# Reshaping a Three-Helix Binder Around a Target Tryptophan

A tryptophan near the start of the target chain sits at the heart of this site. Its broad aromatic side chain can be packed against, and its ring nitrogen can donate a hydrogen bond. The target is a sensor histidine kinase from *Kordia*, or one domain of it. The binder is a small three-helix protein.

Target sequence: MENTNTEEQLRSKKKWLAFLVSATKKYRLLTYIPIAVLSVSAYSLRLKNEGLVERVGRLETMNNALISNMILYNRNFETFPMPVFQKLKRGNRFIAQYFNPAYVAMMGHNFDYDRYRYIGKTDYEYYPKHIADLYYNYDVSVAFTGTPMNIKVAITDSLGNPLKVKVMKWRHIRDRDTLVYGMILLDQPM

Starting binder sequence: SDEEFQEEMAMLFMELMDAIGNGAPLMEILKILMQMHKVLHKELKSDLKKMKKKGKSKKNKKYIKEIKEMIKEVQDLMADTKMMMAVVAMQ

In silico complex, binder last:
């Protein structure tokens, strides 16, 4: 239905806007606060021990930046309004590492809305074999090629009805680990 | 199209998360956010034009109002992000 399709598209765009508002606010703090804090800290410590103050200041700035990036990385996934999941590749297995709350809301009926029951396990423990095989083949393709994939898949909603959704999957290499992410782009049939 | 918009935003979101996970400089992160703001802004302006052509139904007027409000919010985000980029460039 045209009006239903328009409302769904607008709702999706409102979700993107909400994410951008939240992300921009978080990075506003990271932009402005360090100037004031570093200026005061550097002046005070410089009066006491000039050589050590400079070394400690550089290390603290680097360490704080790394910690802030890690916090914002997890925060951006956790507050992101569309379903997101992350899997870790170990040999021929794709082990669930993370699901955001939006994913739990949409897919949680498959694991009693307790994402920690699914973490550490594979799709084969929670989906019928033919569905898990399909997800596995997509995960292998993304992990091998590194090329993002747009996939139309059928899922089962909380009432047991089939629902066709669009999923984007992508690869991220972190140190020696291969991570496969997925995002469900629409929560309604296409 | 909406499909092209969703795909472009998802790709930018992936770039953002990759940058954050790799410890990219704040300027790089702000540039990706600005790109995301611009993509949403362009799509909303296109949506506004389409809804204005559809006529004056009560439902279409509601959608036009909502889209205009979202455009204003995105414009504020773009201004904020541009200021943040200027501040970071001075550091």

The tryptophan is Trp16. In the starting model, Phe5, Met9 and Phe13 of binder helix 1 and Met36 of helix 2 packed against it. Helix 1 also reached target strands bearing Lys166, Met168 and Trp170, while helices 2 and 3 lay along the target helix that runs from Lys13 to Tyr32. Structures and binding changes alike were computed, the latter from a prediction model's score of each interface; nothing here was measured.

Each mutant was compared with the working design, the best found up to that point.

## D2Y

Asp2, near the start of binder helix 1, packed on target Gln9 and formed a salt bridge with Lys13. The replacement was tyrosine. For the D2Y mutant, the strength of binding was predicted to grow, and it became the working design. Tyr2 packed on both Gln9 and Lys13 and hydrogen-bonded to Ser12. The larger aromatic surface probably more than repaid the lost charge pair.

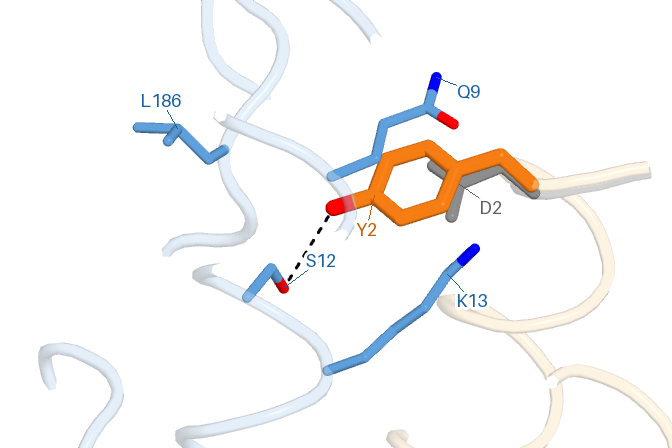
Close-up of D2Y, with the old side chain gray, the new one orange, and target residues Gln9, Ser12, Lys13 and Leu186 blue. Throughout, dashed lines are the polar contacts of just the one model drawn; only those that persist from model to model count as bonds in the text.

## L33I and E43D

Both replacements were in binder helix 2. Leu33 made only slight contact with target Leu20, Ala23, Thr24 and Tyr27; Glu43 packed on Lys13 and formed a salt bridge with it. Relative to the working design, the pair seemed to disfavor the predicted complex, and it was dropped. Ile33 packed on Tyr27, and Asp43 kept the salt bridge but lost the packing. Aspartate's shorter side chain may explain the loss, though the two changes were not separated.

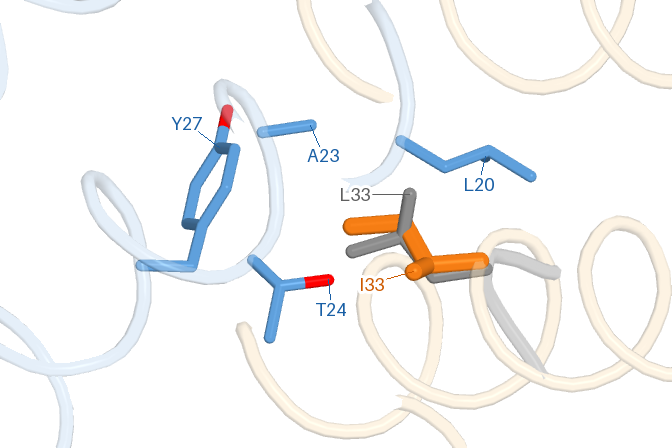
Close-up of L33I beside target residues Leu20, Ala23, Thr24 and Tyr27.

## E3A and Y63D

Glu3, in helix 1, formed a salt bridge with target Lys152 but lay close to the like-charged Asp187. Tyr63, in helix 3, packed on Thr6. In the presence of E3A and Y63D, predicted binding appeared diminished, and the working design stood. Neither new residue held a steady contact, although binder Lys59 gained a salt bridge with target Glu7. The likely cause is lost contact at one or both positions.

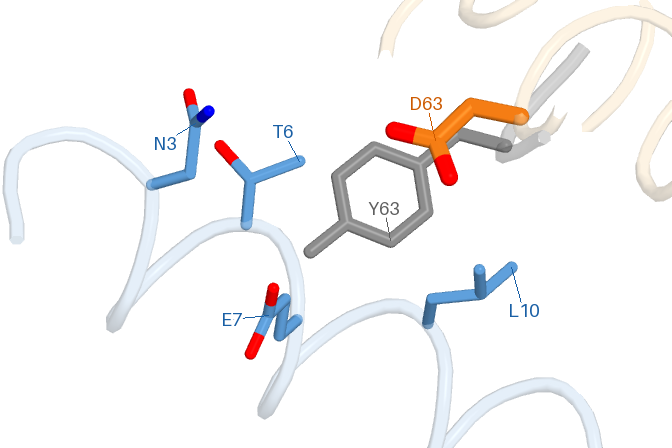
Close-up of Y63D beside target residues Asn3, Thr6, Glu7 and Leu10.

## D18M and L30H

Asp18, toward the end of helix 1, hydrogen-bonded to target His172. Leu30, in helix 2, made slight contact with Tyr27 and Thr31. With D18M and L30H on the binder, predicted affinity increased relative to the working design, and both were carried forward. Met18 packed on Trp170 and His172; His30 packed on Tyr27 and hydrogen-bonded to Thr31. Binder Asn22 also gained a hydrogen bond to His172. A hydrophobic side chain plausibly suits the Trp170 surface better than a charged one, but the share owed to each replacement is unknown.

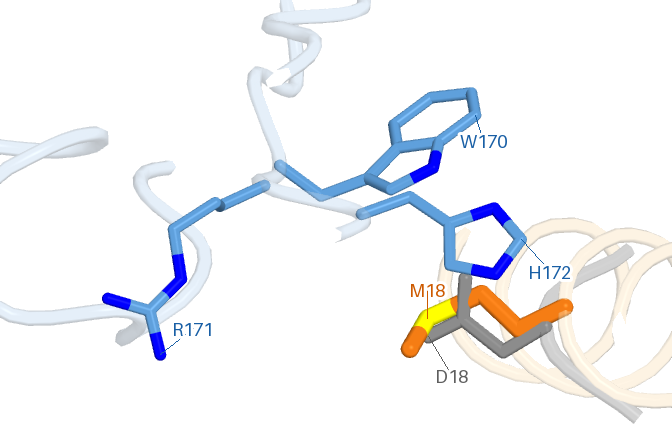
Close-up of D18M beside target residues Trp170, Arg171 and His172.

## M14W and L26I

Met14, in helix 1, packed on target Pro148, Met168 and Trp170. Leu26, at the start of helix 2, packed on Tyr27, Leu30, Thr31 and Ile67. The predicted outcome of M14W and L26I for engagement of the target was a loss, so neither was kept. Trp14 no longer packed on Met168, nor Ile26 on Ile67, and Met18 lost its packing on Trp170. Reduced hydrophobic contact is the probable reason, with no way to apportion it.

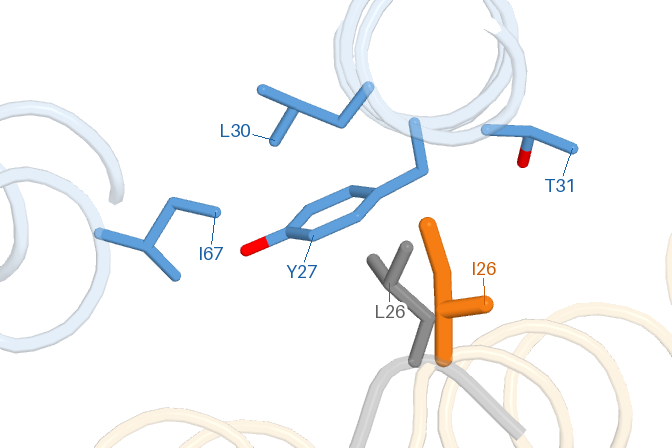
Close-up of L26I beside target residues Tyr27, Leu30, Thr31 and Ile67.

## E7Q

Glu7, in helix 1, formed a salt bridge with target Lys166. For the E7Q mutant, the strength of binding was predicted to shrink, and glutamate stayed. Gln7 hydrogen-bonded to Asn150 but made no contact with Lys166. Being uncharged, glutamine could not replace the salt bridge, which probably mattered here. Packing by binder Met17 on Tyr73 and by Met51 on Thr6 also disappeared.

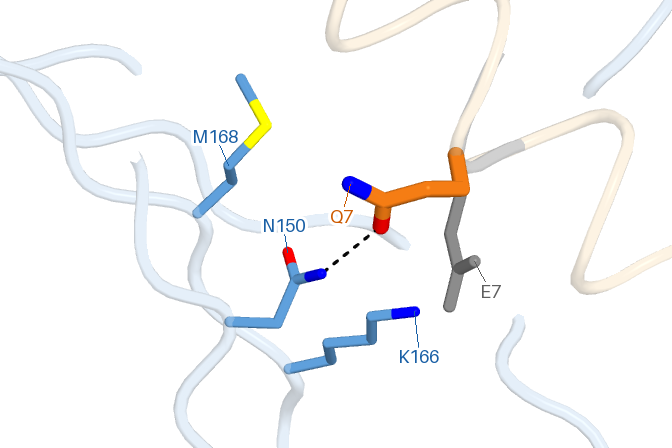
Close-up of E7Q beside target residues Asn150, Lys166 and Met168.

## M18F

This replacement returned to position 18, where Met18 packed on target Trp170 and His172. Relative to the working design, M18F seemed to disfavor the predicted complex strongly, and methionine was retained. Phe18 packed on the same two residues, while Met14 lost its packing on Met168. The contacts do not account for so large a drop; the bulkier, more rigid ring may simply have fitted less well.

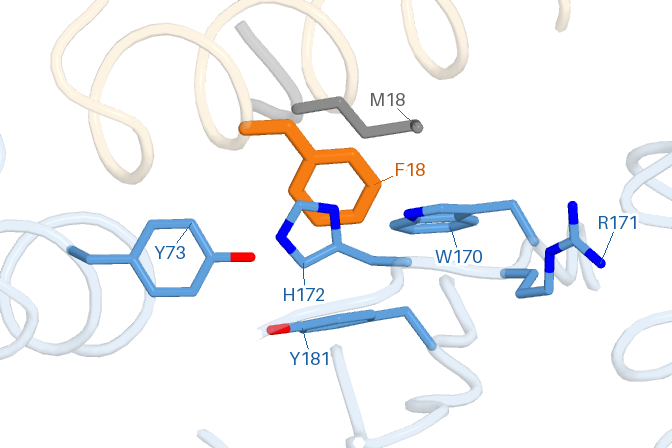
Close-up of M18F beside target residues Tyr73, Trp170, Arg171, His172 and Tyr181.

## E3A and M18Q

Glu3 now formed its salt bridge with target Lys166, and Met18 packed on Trp170 and His172. In the presence of E3A and M18Q, predicted binding appeared diminished, and the working design was unchanged. Ala3 made no steady contact. Gln18 hydrogen-bonded to the backbone of Arg171 and packed on His172, but not on Trp170. Losing a salt bridge and some hydrophobic packing together could explain the result; neither loss was tested alone.

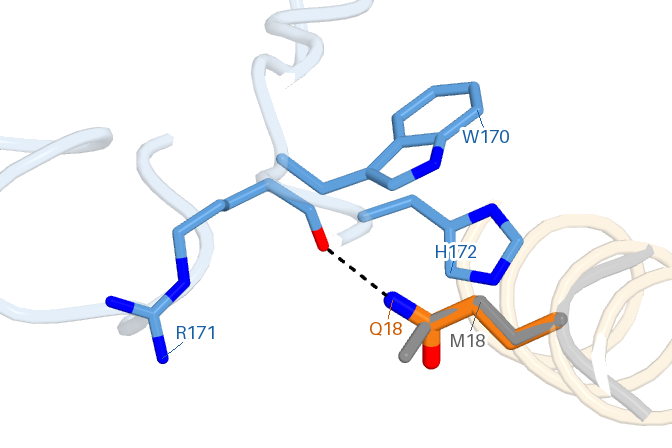
Close-up of M18Q beside target residues Trp170, Arg171 and His172.

## A10R

Ala10, in the middle of helix 1, packed on target Met168, Met183 and Leu185. With A10R on the binder, predicted affinity matched that of the working design, so alanine was kept. Arg10 made only slight contact with Trp16, and Glu7 lost its salt bridge with Lys166. Elsewhere, Gln6 gained a hydrogen bond to Ser12 and Met36 packed on Phe19. These gains may have offset the losses, but the contacts do not settle it.

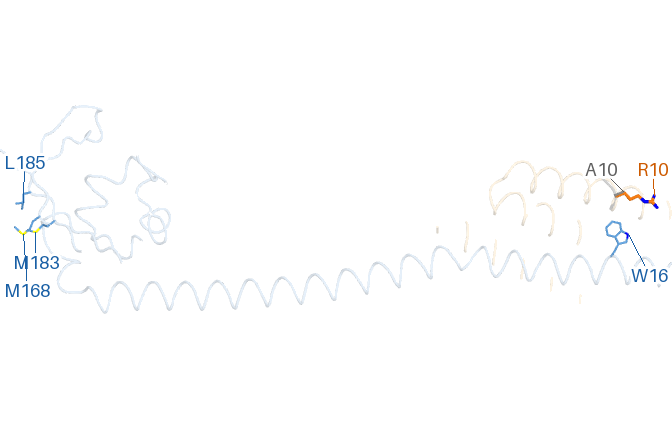
Close-up of A10R beside target residues Trp16, Met168, Met183 and Leu185.

## F5W

Phe5, one turn into helix 1, packed on target Lys13 and Trp16. The predicted outcome of F5W for engagement of the target was an improvement, and the replacement joined the working design. Trp5 packed on the same two residues. Tryptophan's larger aromatic surface probably covered them more fully.

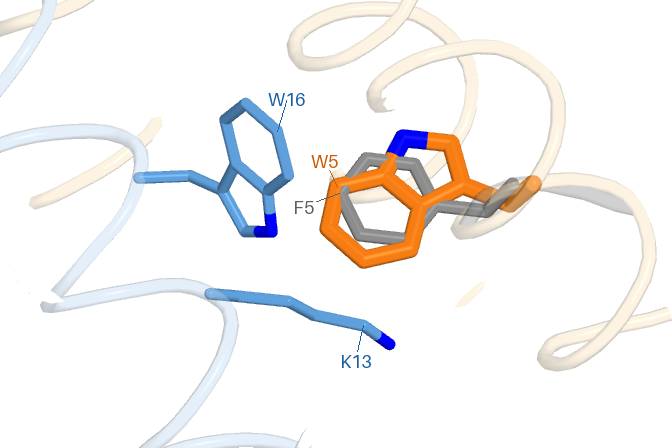
Close-up of F5W beside target residues Lys13 and Trp16.

## E7Q and V74N

E7Q was tried again, now beside Trp5 and paired with a replacement in helix 3. Glu7 formed its salt bridge with target Lys166, while Val74 made slight contact with Leu17. For the E7Q and V74N mutant, the strength of binding was predicted to grow, and both changes were carried forward. Gln7 this time hydrogen-bonded to both Asn150 and Lys166, and Asn74 packed on Leu17. Keeping hold of Lys166 may be what set this result apart from the earlier E7Q mutant, though V74N and the altered background could equally have contributed.

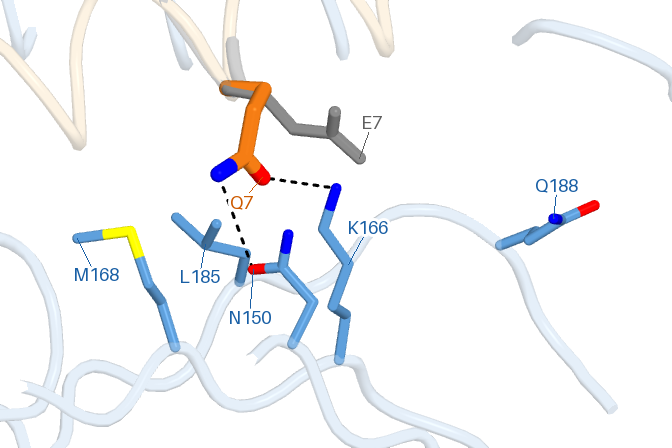
Close-up of E7Q beside target residues Asn150, Lys166, Met168, Leu185 and Gln188.

## E3D and F13L

Glu3 lay near target Lys166 and Asp187 with only slight contact. Phe13, at the center of helix 1, packed on Trp16, Phe19, Phe77, Phe80, Trp170 and Met183. Relative to the working design, E3D and F13L seemed to disfavor the predicted complex strongly, and both were discarded. Asp3 formed a salt bridge with Lys166 but sat close to the like-charged Asp187. Leu13 kept every packing partner except Trp170. Loss of the aromatic ring from a largely aromatic pocket is a likely cause, though E3D was not ruled out.

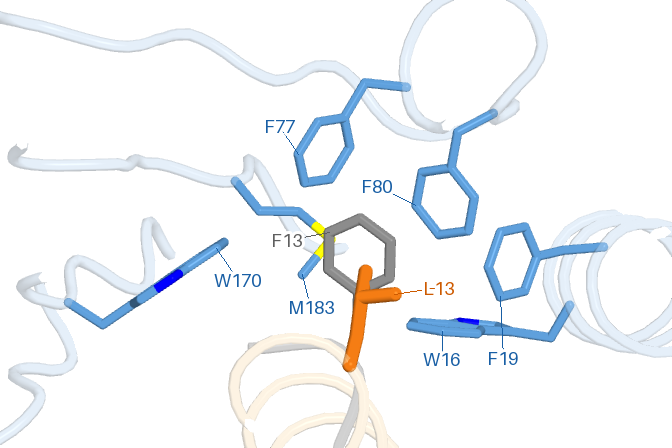
Close-up of F13L beside target residues Trp16, Phe19, Phe77, Phe80, Trp170 and Met183.

## H30L and Y63N

His30 packed on target Tyr27 and hydrogen-bonded to Thr31; Tyr63 packed on Thr6 and Leu10. In the presence of H30L and Y63N, predicted binding appeared diminished, and the working design stayed in place. Leu30 and Asn63 made only slight contact with those same residues. Leucine cannot form the side-chain hydrogen bond, and asparagine offers less surface than tyrosine; either could have contributed.

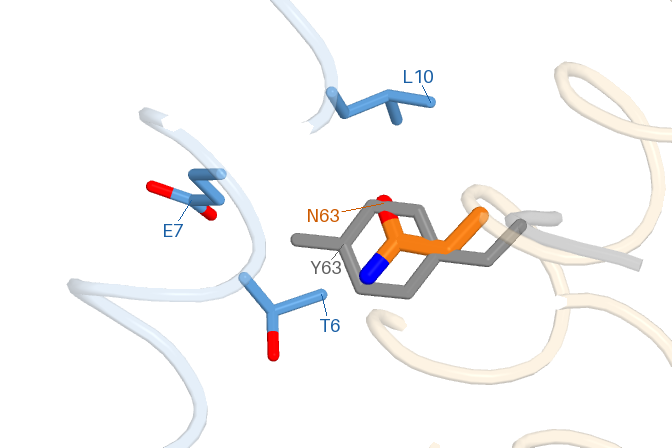
Close-up of Y63N beside target residues Thr6, Glu7 and Leu10.

## M51E

Met51, near the end of helix 2, packed on target Thr6. With M51E on the binder, predicted affinity matched that of the working design, and methionine was kept. Glu51 made only slight contact with Thr6. Tyr63 gained a hydrogen bond to the backbone of Asn3, while Gln6 lost one to Ser12. The methionine's single contact was probably worth little.

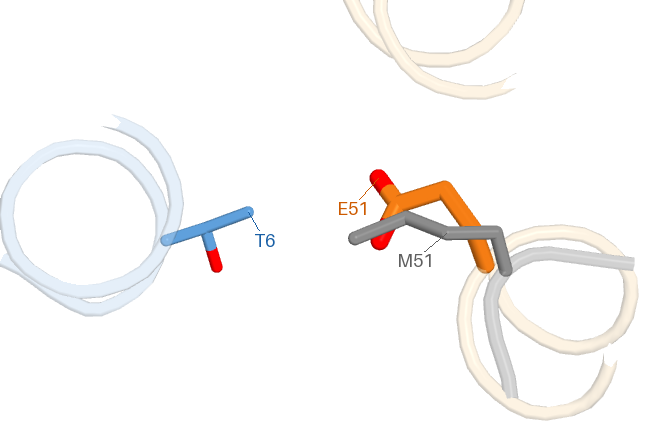
Close-up of M51E beside target residue Thr6.

## Q7E and V87G

Gln7 hydrogen-bonded to target Asn150 and Lys166. Val87, near the end of helix 3, packed on Thr31, Tyr32 and Ile35. The predicted outcome of Q7E and V87G for engagement of the target was a loss, and neither was adopted. Glu7 packed on Asn150 and regained the salt bridge with Lys166, whereas Gly87 made no steady contact. Glycine's missing side chain is the more visible deficit, but Q7E may have played a part.

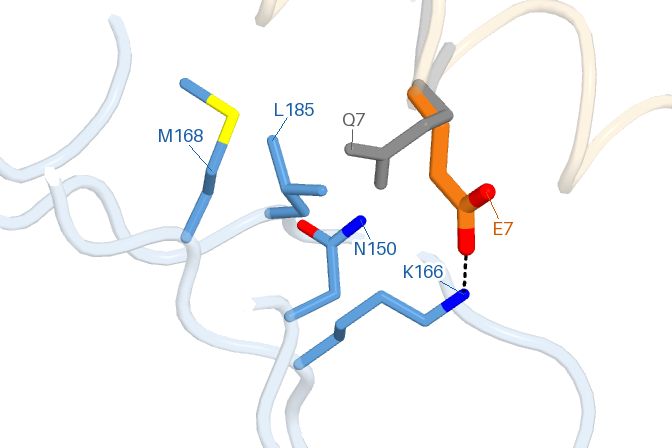
Close-up of Q7E beside target residues Asn150, Lys166, Met168 and Leu185.

## I67V and E73R

Both replacements lay in helix 3. Ile67 made slight contact with target Leu10, and Glu73 packed on Val21. For the I67V and E73R mutant, the strength of binding was predicted to shrink greatly, and the working design was kept. The model could not place this mutant reliably on the target, so there were no new contacts to interpret and no basis for blaming either change.

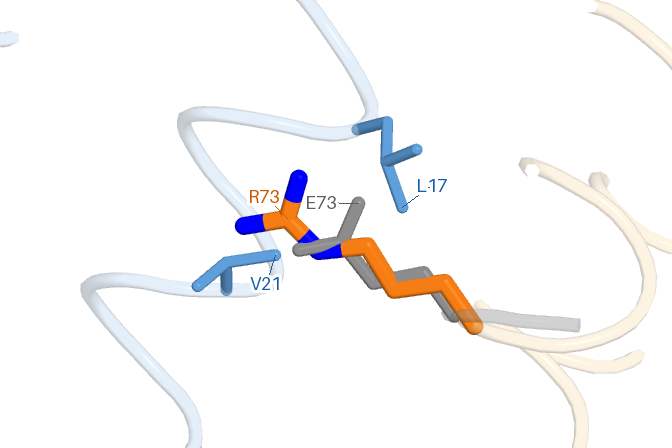
Close-up of E73R, laid onto the earlier design's pose, beside target residues Leu17 and Val21.

## A10T and L77R

Ala10 packed on target Met168 and Met183; Leu77, in helix 3, packed on Val21 and Thr24. Relative to the working design, A10T and L77R seemed to disfavor the predicted complex strongly, and neither was carried forward. Thr10 kept its contacts and added Leu185. Arg77 packed on Val21, Thr24 and Lys25, but lay close to the like charges of Lys25 and Arg28. That repulsion is the likeliest reason, though the mutant does not isolate it.

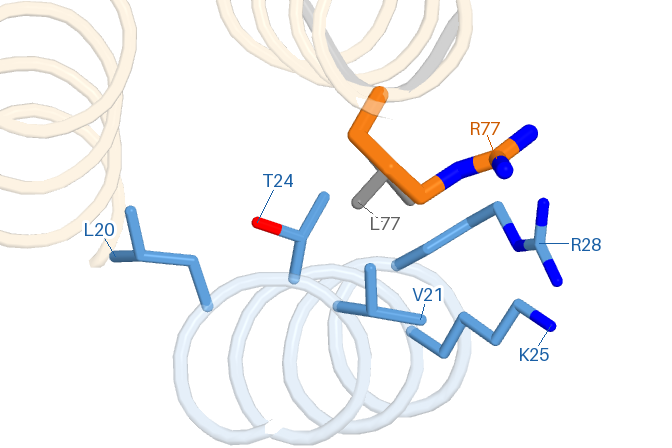
Close-up of L77R beside target residues Leu20, Val21, Thr24, Lys25 and Arg28.

## The final design

The best design carried D2Y, F5W, E7Q, D18M, L30H and V74N. Its binding was predicted to be far stronger than the starting binder's, and its modelled interface was confident. Whether it binds in reality is unknown.

Final binder sequence: SYEEWQQEMAMLFMELMMAIGNGAPLMEIHKILMQMHKVLHKELKSDLKKMKKKGKSKKNKKYIKEIKEMIKENQDLMADTKMMMAVVAMQ

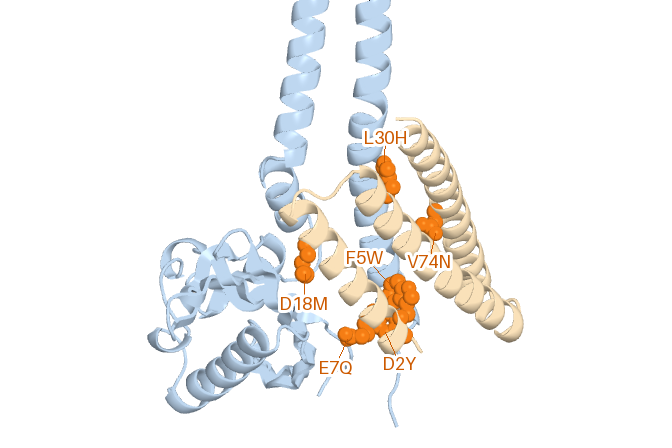
The whole final complex, with the target pale blue, the binder pale orange, and side chains that differ from the start shown as orange spheres.

## What this target wants from a binder

The predictions favor aromatic side chains at the start of helix 1. Tyrosine at position 2 and tryptophan at position 5, each tested alone, improved the modelled grip on the stretch from Gln9 to Trp16. Phenylalanine at 13 fills the aromatic pocket beyond and is best kept, although its one replacement came with another change.

Position 18, facing Trp170 and His172, favors methionine. Phenylalanine alone fared far worse, and aspartate and glutamine did worse in paired comparisons. Position 7 should keep contact with Lys166, but whether glutamate or glutamine serves better seems to depend on the surroundings. Glutamate at 3 is a cautious choice, since every mutant that changed it lost ground alongside a second replacement.

On helices 2 and 3, the evidence comes from pairs and is weaker. It favors histidine at 30, tyrosine at 63, and hydrophobic side chains at 77 and 87. Positions 10 and 51 each tolerated a charged residue when changed alone.

What to avoid, on these predictions, is positive charge near Lys25 and Arg28, and the trimming of side chains that pack on the target's hydrophobic and aromatic residues.